The target is subunit F of an archaeal A-type ATP synthase.

Target sequence: MSLEIAVIGDDDFTLGFKLAGVKKSFDIKKTGIREAIANKDIGILIANDKDVQALPPHMQEQVRNSVSPVAVVISEDGGAEENLRKLIKKSIGVDLKK

Starting minibinder sequence: SKAKEILNKIKKYEKEAFKELIELVKKYIDSEDIEEFKEKIKKFNKRVKKRLKELYKELLEELEKS

This is the structural model for those sequences.
Amino acid sequence: MSLEIAVIGDDDFTLGFKLAGVKKSFDIKKTGIREAIANKDIGILIANDKDVQALPPHMQEQVRNSVSPVAVVISEDGGAEENLRKLIKKSIGVDLKK
Amino acid sequence: SKAKEILNKIKKYEKEAFKELIELVKKYIDSEDIEEFKEKIKKFNKRVKKRLKELYKELLEELEKS
């Protein structure tokens, strides 16, 4: 029995999964997460957190809560500093606007 | 700085989690045990989400001290 596992991301993100034997791989530059998650052949979609965070907030929630496919959203160390910058901007901007 | 140390912990944990996920996928492809894989993926997702949430909370608390 084969489970349709797919991975979406740039080459660095997807390489390890392809070497592990994942046959369905999407290049994020050519295929968006919206398009990949709509693919009915996929049971599990592995996506880079940085690519999910680039989506509008409503889409981010939809992806993270998806059950068909089940989404696995993970970071490979590609976005921690940018996530920190965004988080600081939100916190400091709100607090400093008196 | 303490905030940079926490950021480095986050980066290190993300690298380890990424490697762990690749190994889980590799084991599934070798064993083809879909029910074990689904269970391990659920546990993996929950553990990683919880740990990252804790680490980012620590980072924010440290940043608020300055």

All structures and binding effects described here are model predictions, not experimental findings.

## Mutant 1

Binder Glu14, on the first helix, rests against target Ser75 and near the like charge of Asp77. What comes of changing glutamate 14 to arginine?

Result: The substitution is predicted to impair binding, and the starting design remains the incumbent. The mutant cannot be placed confidently on the target. Opposite charges might be expected to help, so charge alone does not seem to govern this position.

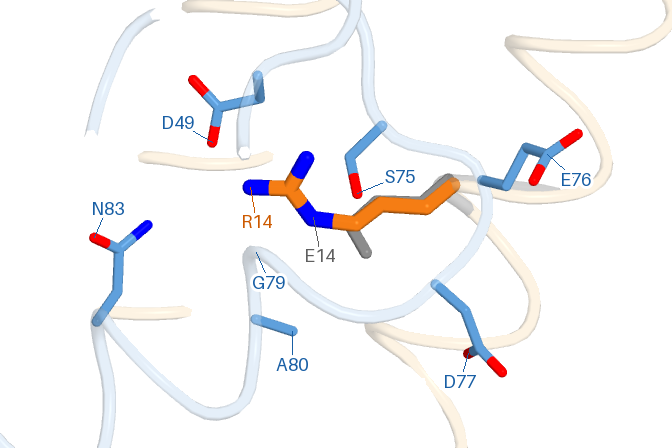
Glutamate 14 to arginine near Ser75 and Asp77, with the old side chain gray, the new one orange and target residues blue. Dashes in these pictures mark polar contacts in a single prediction; a bond that most other predictions lack is treated as absent in the text.

## Mutant 2

What about glutamate 14 to threonine, a small, neutral residue beside the same target Ser75 and Asp77?

Result: Predicted affinity falls, and the incumbent stays. Again no reliable pose emerges. Threonine suits helices less well than glutamate, but the contacts do not explain why both reversing and removing the charge do harm.

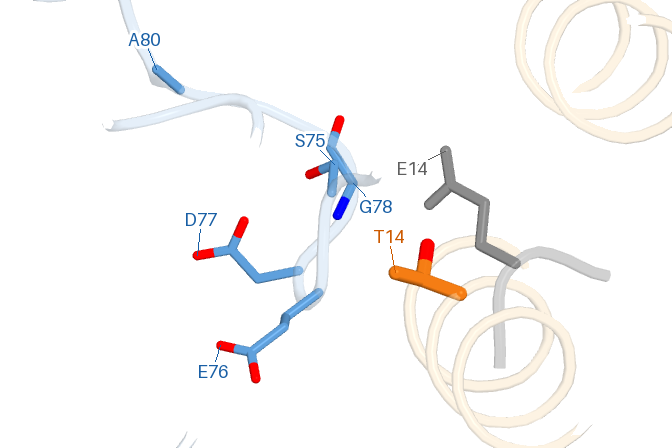
Glutamate 14 to threonine, beside target Ser75, Asp77 and Gly78.

## Mutant 3

Binder Ile34, on the second helix, packs against target Leu3. Does changing isoleucine 34 to leucine matter?

Result: Predicted binding is essentially unchanged, and isoleucine is retained. Leu34 only grazes target Ile44, so an equally sized aliphatic residue apparently trades one modest contact for another.

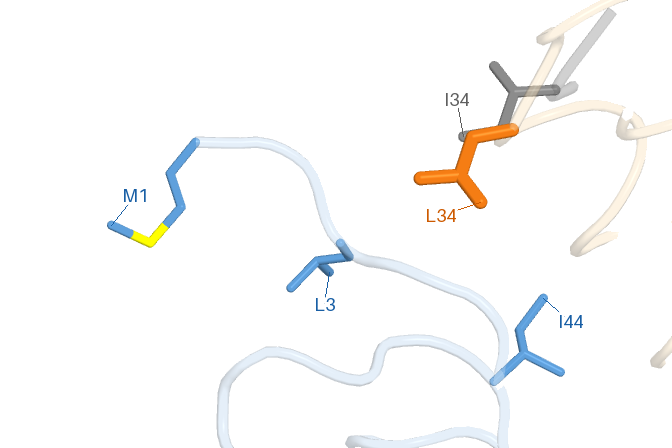
Isoleucine 34 to leucine, with target Leu3 and Ile44.

## Mutant 4

Binder Leu60, late in the second helix, brushes target Leu87 and Ser91. How does leucine 60 to glutamate fare?

Result: The mutant is superior by the score and becomes the incumbent. Glu60 has no persistent target contact, and binder Leu63 loses its packing on target Ile88, so the contacts do not account for the gain. A charged residue may simply suit this peripheral spot better.

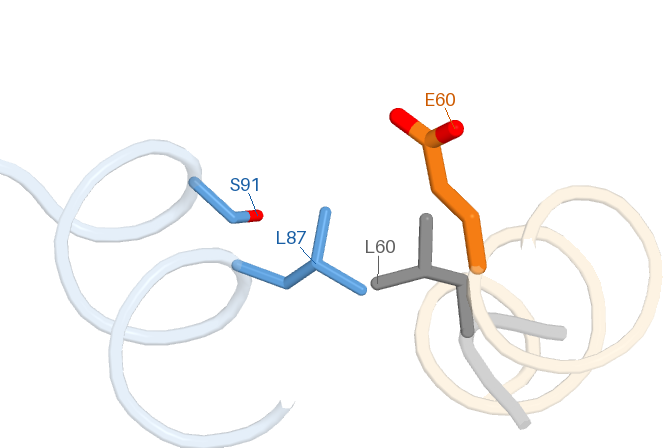
Leucine 60 to glutamate, near target Leu87 and Ser91.

## Mutant 5

Binder Leu7 packs against target Ala80 and Leu84, and binder Phe44 against the strand residues Val72 and Ile74. What follows from leucine 7 to glutamine with phenylalanine 44 to alanine?

Result: The pair is predicted to destabilize the complex severely and is discarded. No dependable pose remains. One substitution puts a polar group on a hydrophobic patch and the other removes a ring, so either could be responsible.

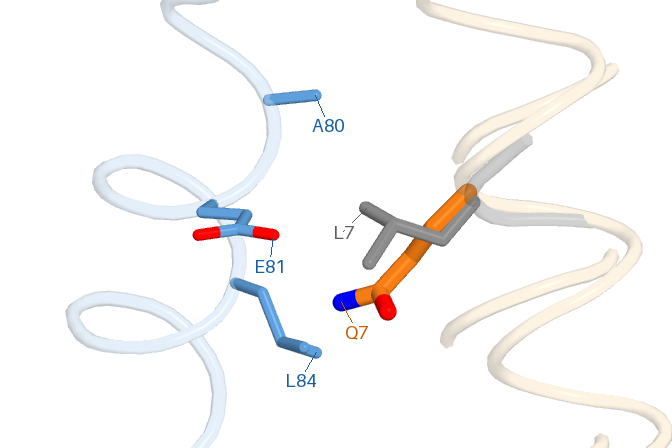
Leucine 7 to glutamine, overlaid on the earlier pose beside target Ala80, Glu81 and Leu84.

## Mutant 6

Binder Asn45, on the second helix, hydrogen-bonds to the backbone of target Ala71. What is the effect of asparagine 45 to leucine?

Result: This mutant is predicted to bind far worse, and the incumbent holds. Its placement becomes uncertain. Leucine is similar in size but its side chain cannot hydrogen-bond, which suggests that the target strand needs a polar partner here.

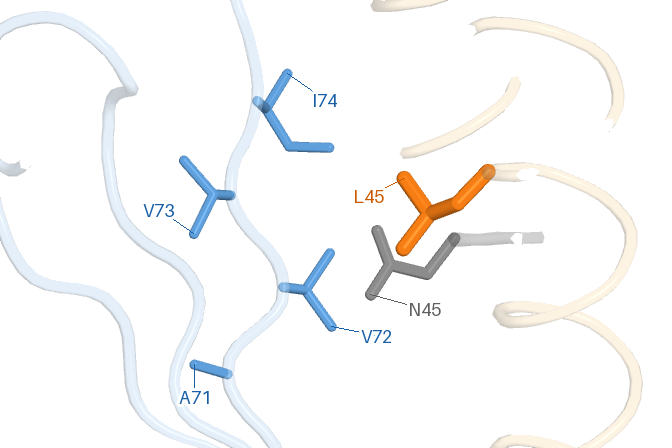
Asparagine 45 to leucine, against the target strand from Ala71 to Ile74.

## Mutant 7

Binder Ile22 lies on Gly16 and Phe17 of a target helix, while binder Phe44 covers target Val72 and Ile74. What happens with isoleucine 22 to valine plus phenylalanine 44 to leucine?

Result: Predicted affinity falls sharply, and neither substitution is kept. The model finds no convincing pose. Both residues stay hydrophobic but shrink, possibly leaving gaps, though their effects cannot be separated.

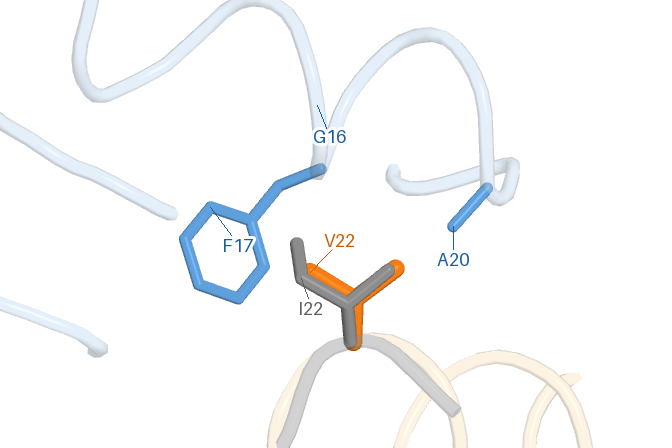
Isoleucine 22 to valine, with target Gly16, Phe17 and Ala20.

## Mutant 8

In the incumbent, Glu14 lightly touches target Ser75, Gly79 and Ala80, and binder Leu21 nestles among target Phe17, Ile46, Val72 and Ile74. How do glutamate 14 to isoleucine and leucine 21 to isoleucine fare together?

Result: The mutant is far inferior by the score and is dropped, with no trustworthy pose. Losing Glu14 has already proved costly alone. Branching near the backbone might also fit poorly at position 21, but that is not isolated.

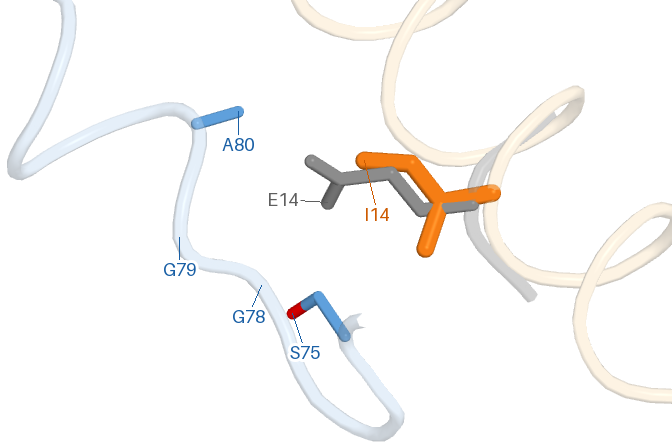
Glutamate 14 to isoleucine, overlaid on the earlier pose near target Ser75, Gly79 and Ala80.

## Mutant 9

Binder Leu7 meets target Ala80 and Leu84, binder Ile29 meets target Gly21 and Val22, and binder Phe44 meets target Val72 and Ile74. What comes of leucine 7 to phenylalanine, isoleucine 29 to valine and phenylalanine 44 to leucine?

Result: The trio is predicted to impair binding greatly, so the incumbent stands. The binder has no well-defined placement. Leu44 recurs from mutant 7, making it a suspect, although crowding at position 7 is also possible.

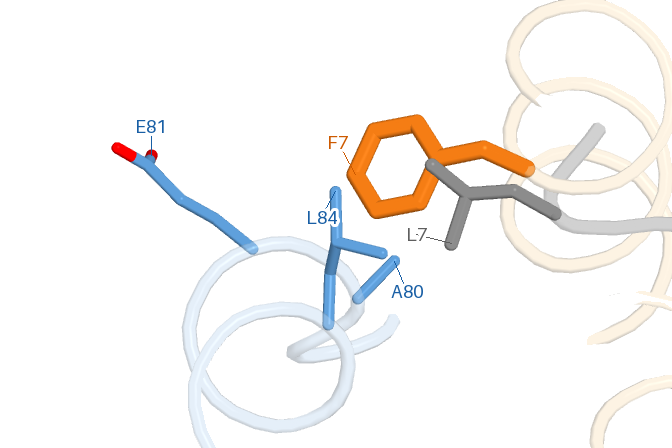
Leucine 7 to phenylalanine, beside target Ala80, Glu81 and Leu84.

## Mutant 10

Binder Tyr56 both packs against and hydrogen-bonds to target Asn83. What does tyrosine 56 to serine do?

Result: The mutant is about level by the score, and tyrosine stays. Ser56 keeps no lasting contact with the target, implying that this hydrogen bond contributes little, perhaps because water can replace it.

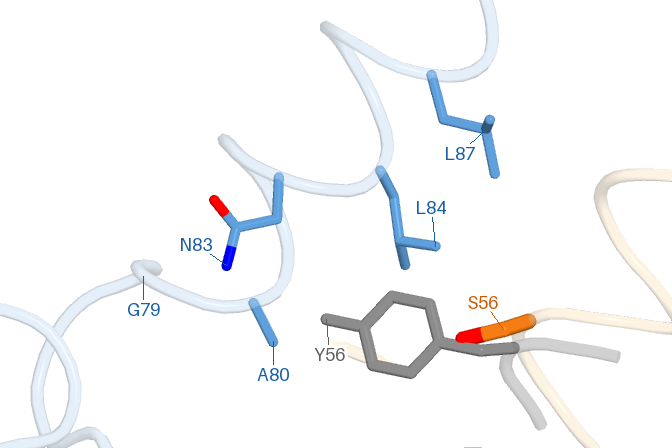
Tyrosine 56 to serine, near target Asn83, Leu84 and Leu87.

## Mutant 11

Binder Ile29 packs on the target loop at Gly21 and Val22, and binder Leu63 skims target Leu84 and Ile88. What follows from isoleucine 29 to valine with leucine 63 to valine?

Result: Predicted affinity rises markedly, and this mutant becomes the incumbent. Val29 retains Gly21, while Val63 packs against Ile88. Elsewhere, binder Leu7 gains contact with target Glu81, and binder Glu14 hydrogen-bonds to the backbone of target Gly78 while approaching Asp77. Shorter side chains may let the helices settle better, though neither can be credited alone. Val29 now looks an unlikely cause of mutant 9's decline.

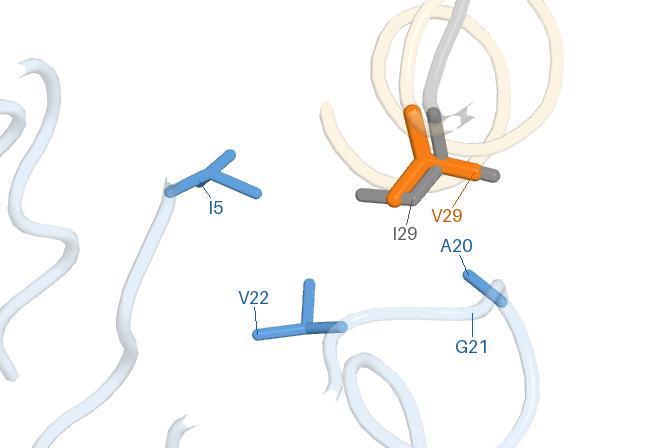
Isoleucine 29 to valine, with target Ala20, Gly21 and Val22.

## Mutant 12

Binder Glu14 bonds to target Gly78; binder Phe18 contacts target Phe13, Phe17 and Ile74 through Glu76; binder Leu21 contacts target Phe17, Val72 and Ile74. How does the complex take glutamate 14 to proline, phenylalanine 18 to leucine and leucine 21 to phenylalanine?

Result: The combination is predicted to destabilize the complex greatly and is set aside. No credible pose is found. Proline can disrupt a helix and gives up the hydrogen bond, while moving the ring may spoil the central packing; any of these could contribute.

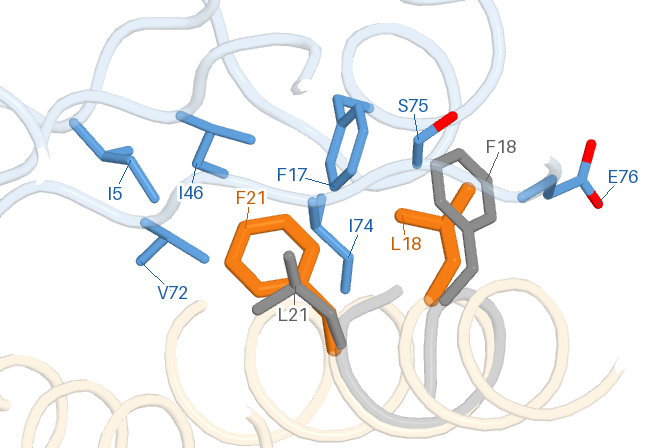
Phenylalanine 18 to leucine and leucine 21 to phenylalanine, overlaid on the earlier pose near target Phe17, Val72 and Ile74.

## Mutant 13

Binder Val25 touches target Ile5, Phe17 and Ala20, and binder Phe44 still covers target Val72 and Ile74. What is the effect of valine 25 to alanine with phenylalanine 44 to leucine?

Result: The mutant is predicted to bind much worse, leaving the incumbent in place. Its pose is unresolved. Both substitutions remove hydrophobic bulk. Every mutant lacking a ring at position 44 has fared badly, though always alongside other substitutions.

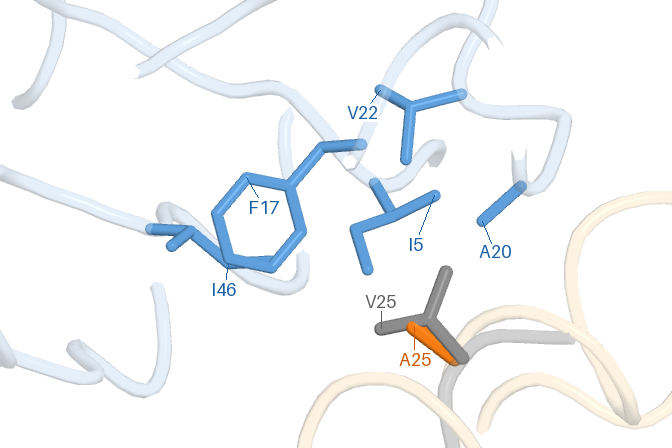
Valine 25 to alanine, overlaid on the earlier pose among target Ile5, Phe17 and Ala20.

## Mutant 14

Binder Ile34 now makes only glancing contact with target Leu3 and Ile44. What comes of isoleucine 34 to phenylalanine?

Result: The substitution is predicted to improve binding and joins the incumbent. Phe34 packs against target Leu3, Glu4, Gly43 and Ile44, probably spanning a surface that isoleucine and leucine cannot cover. Binder Leu21 gains target Ile46, although binder Val25 loses target Ile5 and Phe17, and binder Lys38 loses target Gly43.

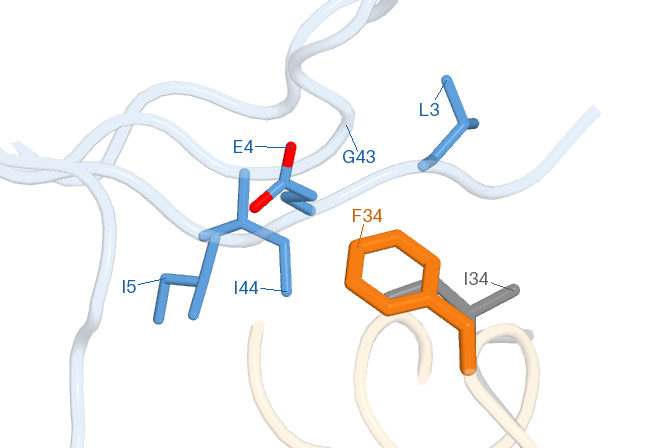
Isoleucine 34 to phenylalanine, with target Leu3, Glu4, Gly43 and Ile44.

## Mutant 15

Binder Ile22 sits on target Gly16 and Phe17, binder Lys26 on target Ala20, and binder Lys49 hydrogen-bonds to the backbone of target Arg64. How do isoleucine 22 to leucine, lysine 26 to arginine and lysine 49 to asparagine fare?

Result: Together they are predicted to stabilize the complex, and all three enter the incumbent. Leu22 and Arg26 keep the same partners, while Asn49 has no regular target contact. Leucine's greater helix preference might help, but the contacts reveal neither the cause nor the responsible substitution.

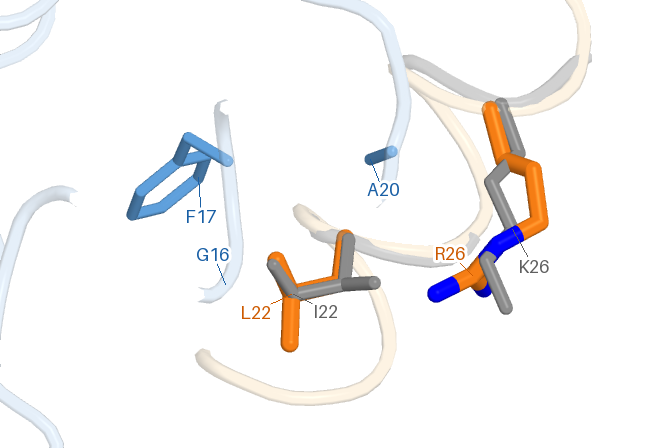
Isoleucine 22 to leucine and lysine 26 to arginine, along target Gly16, Phe17 and Ala20.

## Mutant 16

Binder Phe44 packs against target Ile74. What happens on changing phenylalanine 44 to tyrosine?

Result: Predicted affinity holds roughly steady, and phenylalanine is retained. Tyr44 touches target Val72 and Ile74 only lightly. Its tolerance is consistent with a preference for an aromatic ring, with the hydroxyl adding nothing evident.

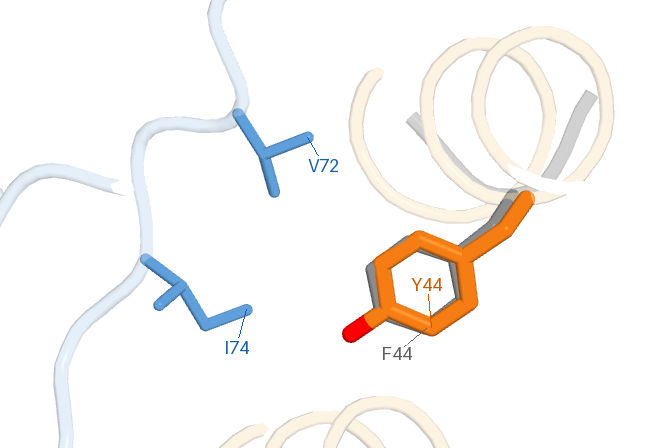
Phenylalanine 44 to tyrosine, beside target Val72 and Ile74.

## What does this target want from a binder?

The best design is mutant 15, which is predicted to bind far better than the start. It carries Leu22, Arg26, Val29, Phe34, Asn49, Glu60 and Val63.

Final sequence: SKAKEILNKIKKYEKEAFKELLELVRKYVDSEDFEEFKEKIKKFNKRVNKRLKELYKELEEEVEKS

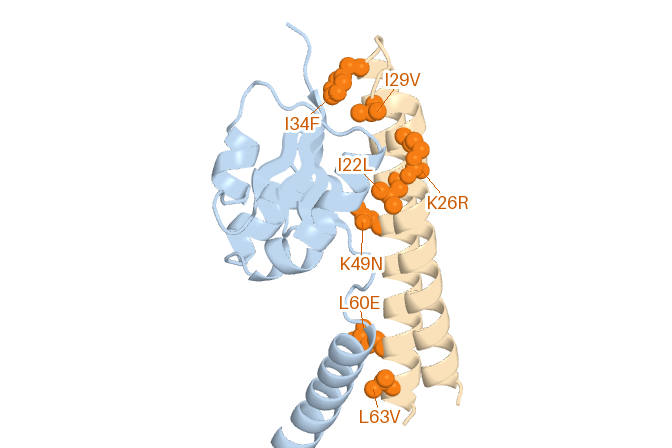
The final complex, with the target pale blue, the binder pale orange and side chains that differ from the start as orange spheres.

The predictions favor a hydrophobic center, with binder Phe18, Leu21 and Leu22 around target Phe17 and an aromatic residue at binder position 44 against target Ile74. At one end, they favor the broad ring of binder Phe34 over target Leu3 and Ile44, supported by binder Phe37. At the other, binder Leu7 and Leu59 meet target Leu84. Compact valines at binder positions 29 and 63 are favored as a pair.

Among polar residues, the predictions favor keeping binder Asn45 and Glu14, which hydrogen-bond to the target backbone at Ala71 and Gly78. Glutamate is also preferred to leucine at binder position 60, and in the final model it forms a salt bridge with target Lys90. Binder Lys11 and Asp30 pair with target Glu81 and Lys23, though neither is tested, while binder Tyr56 appears dispensable.

The predictions argue against making position 45 hydrophobic or replacing Glu14 merely because a like charge is nearby. More tentatively, since those substitutions come only in combinations, they discourage removing the ring at position 44 or reshaping binder Leu7, Phe18, Leu21 and Val25.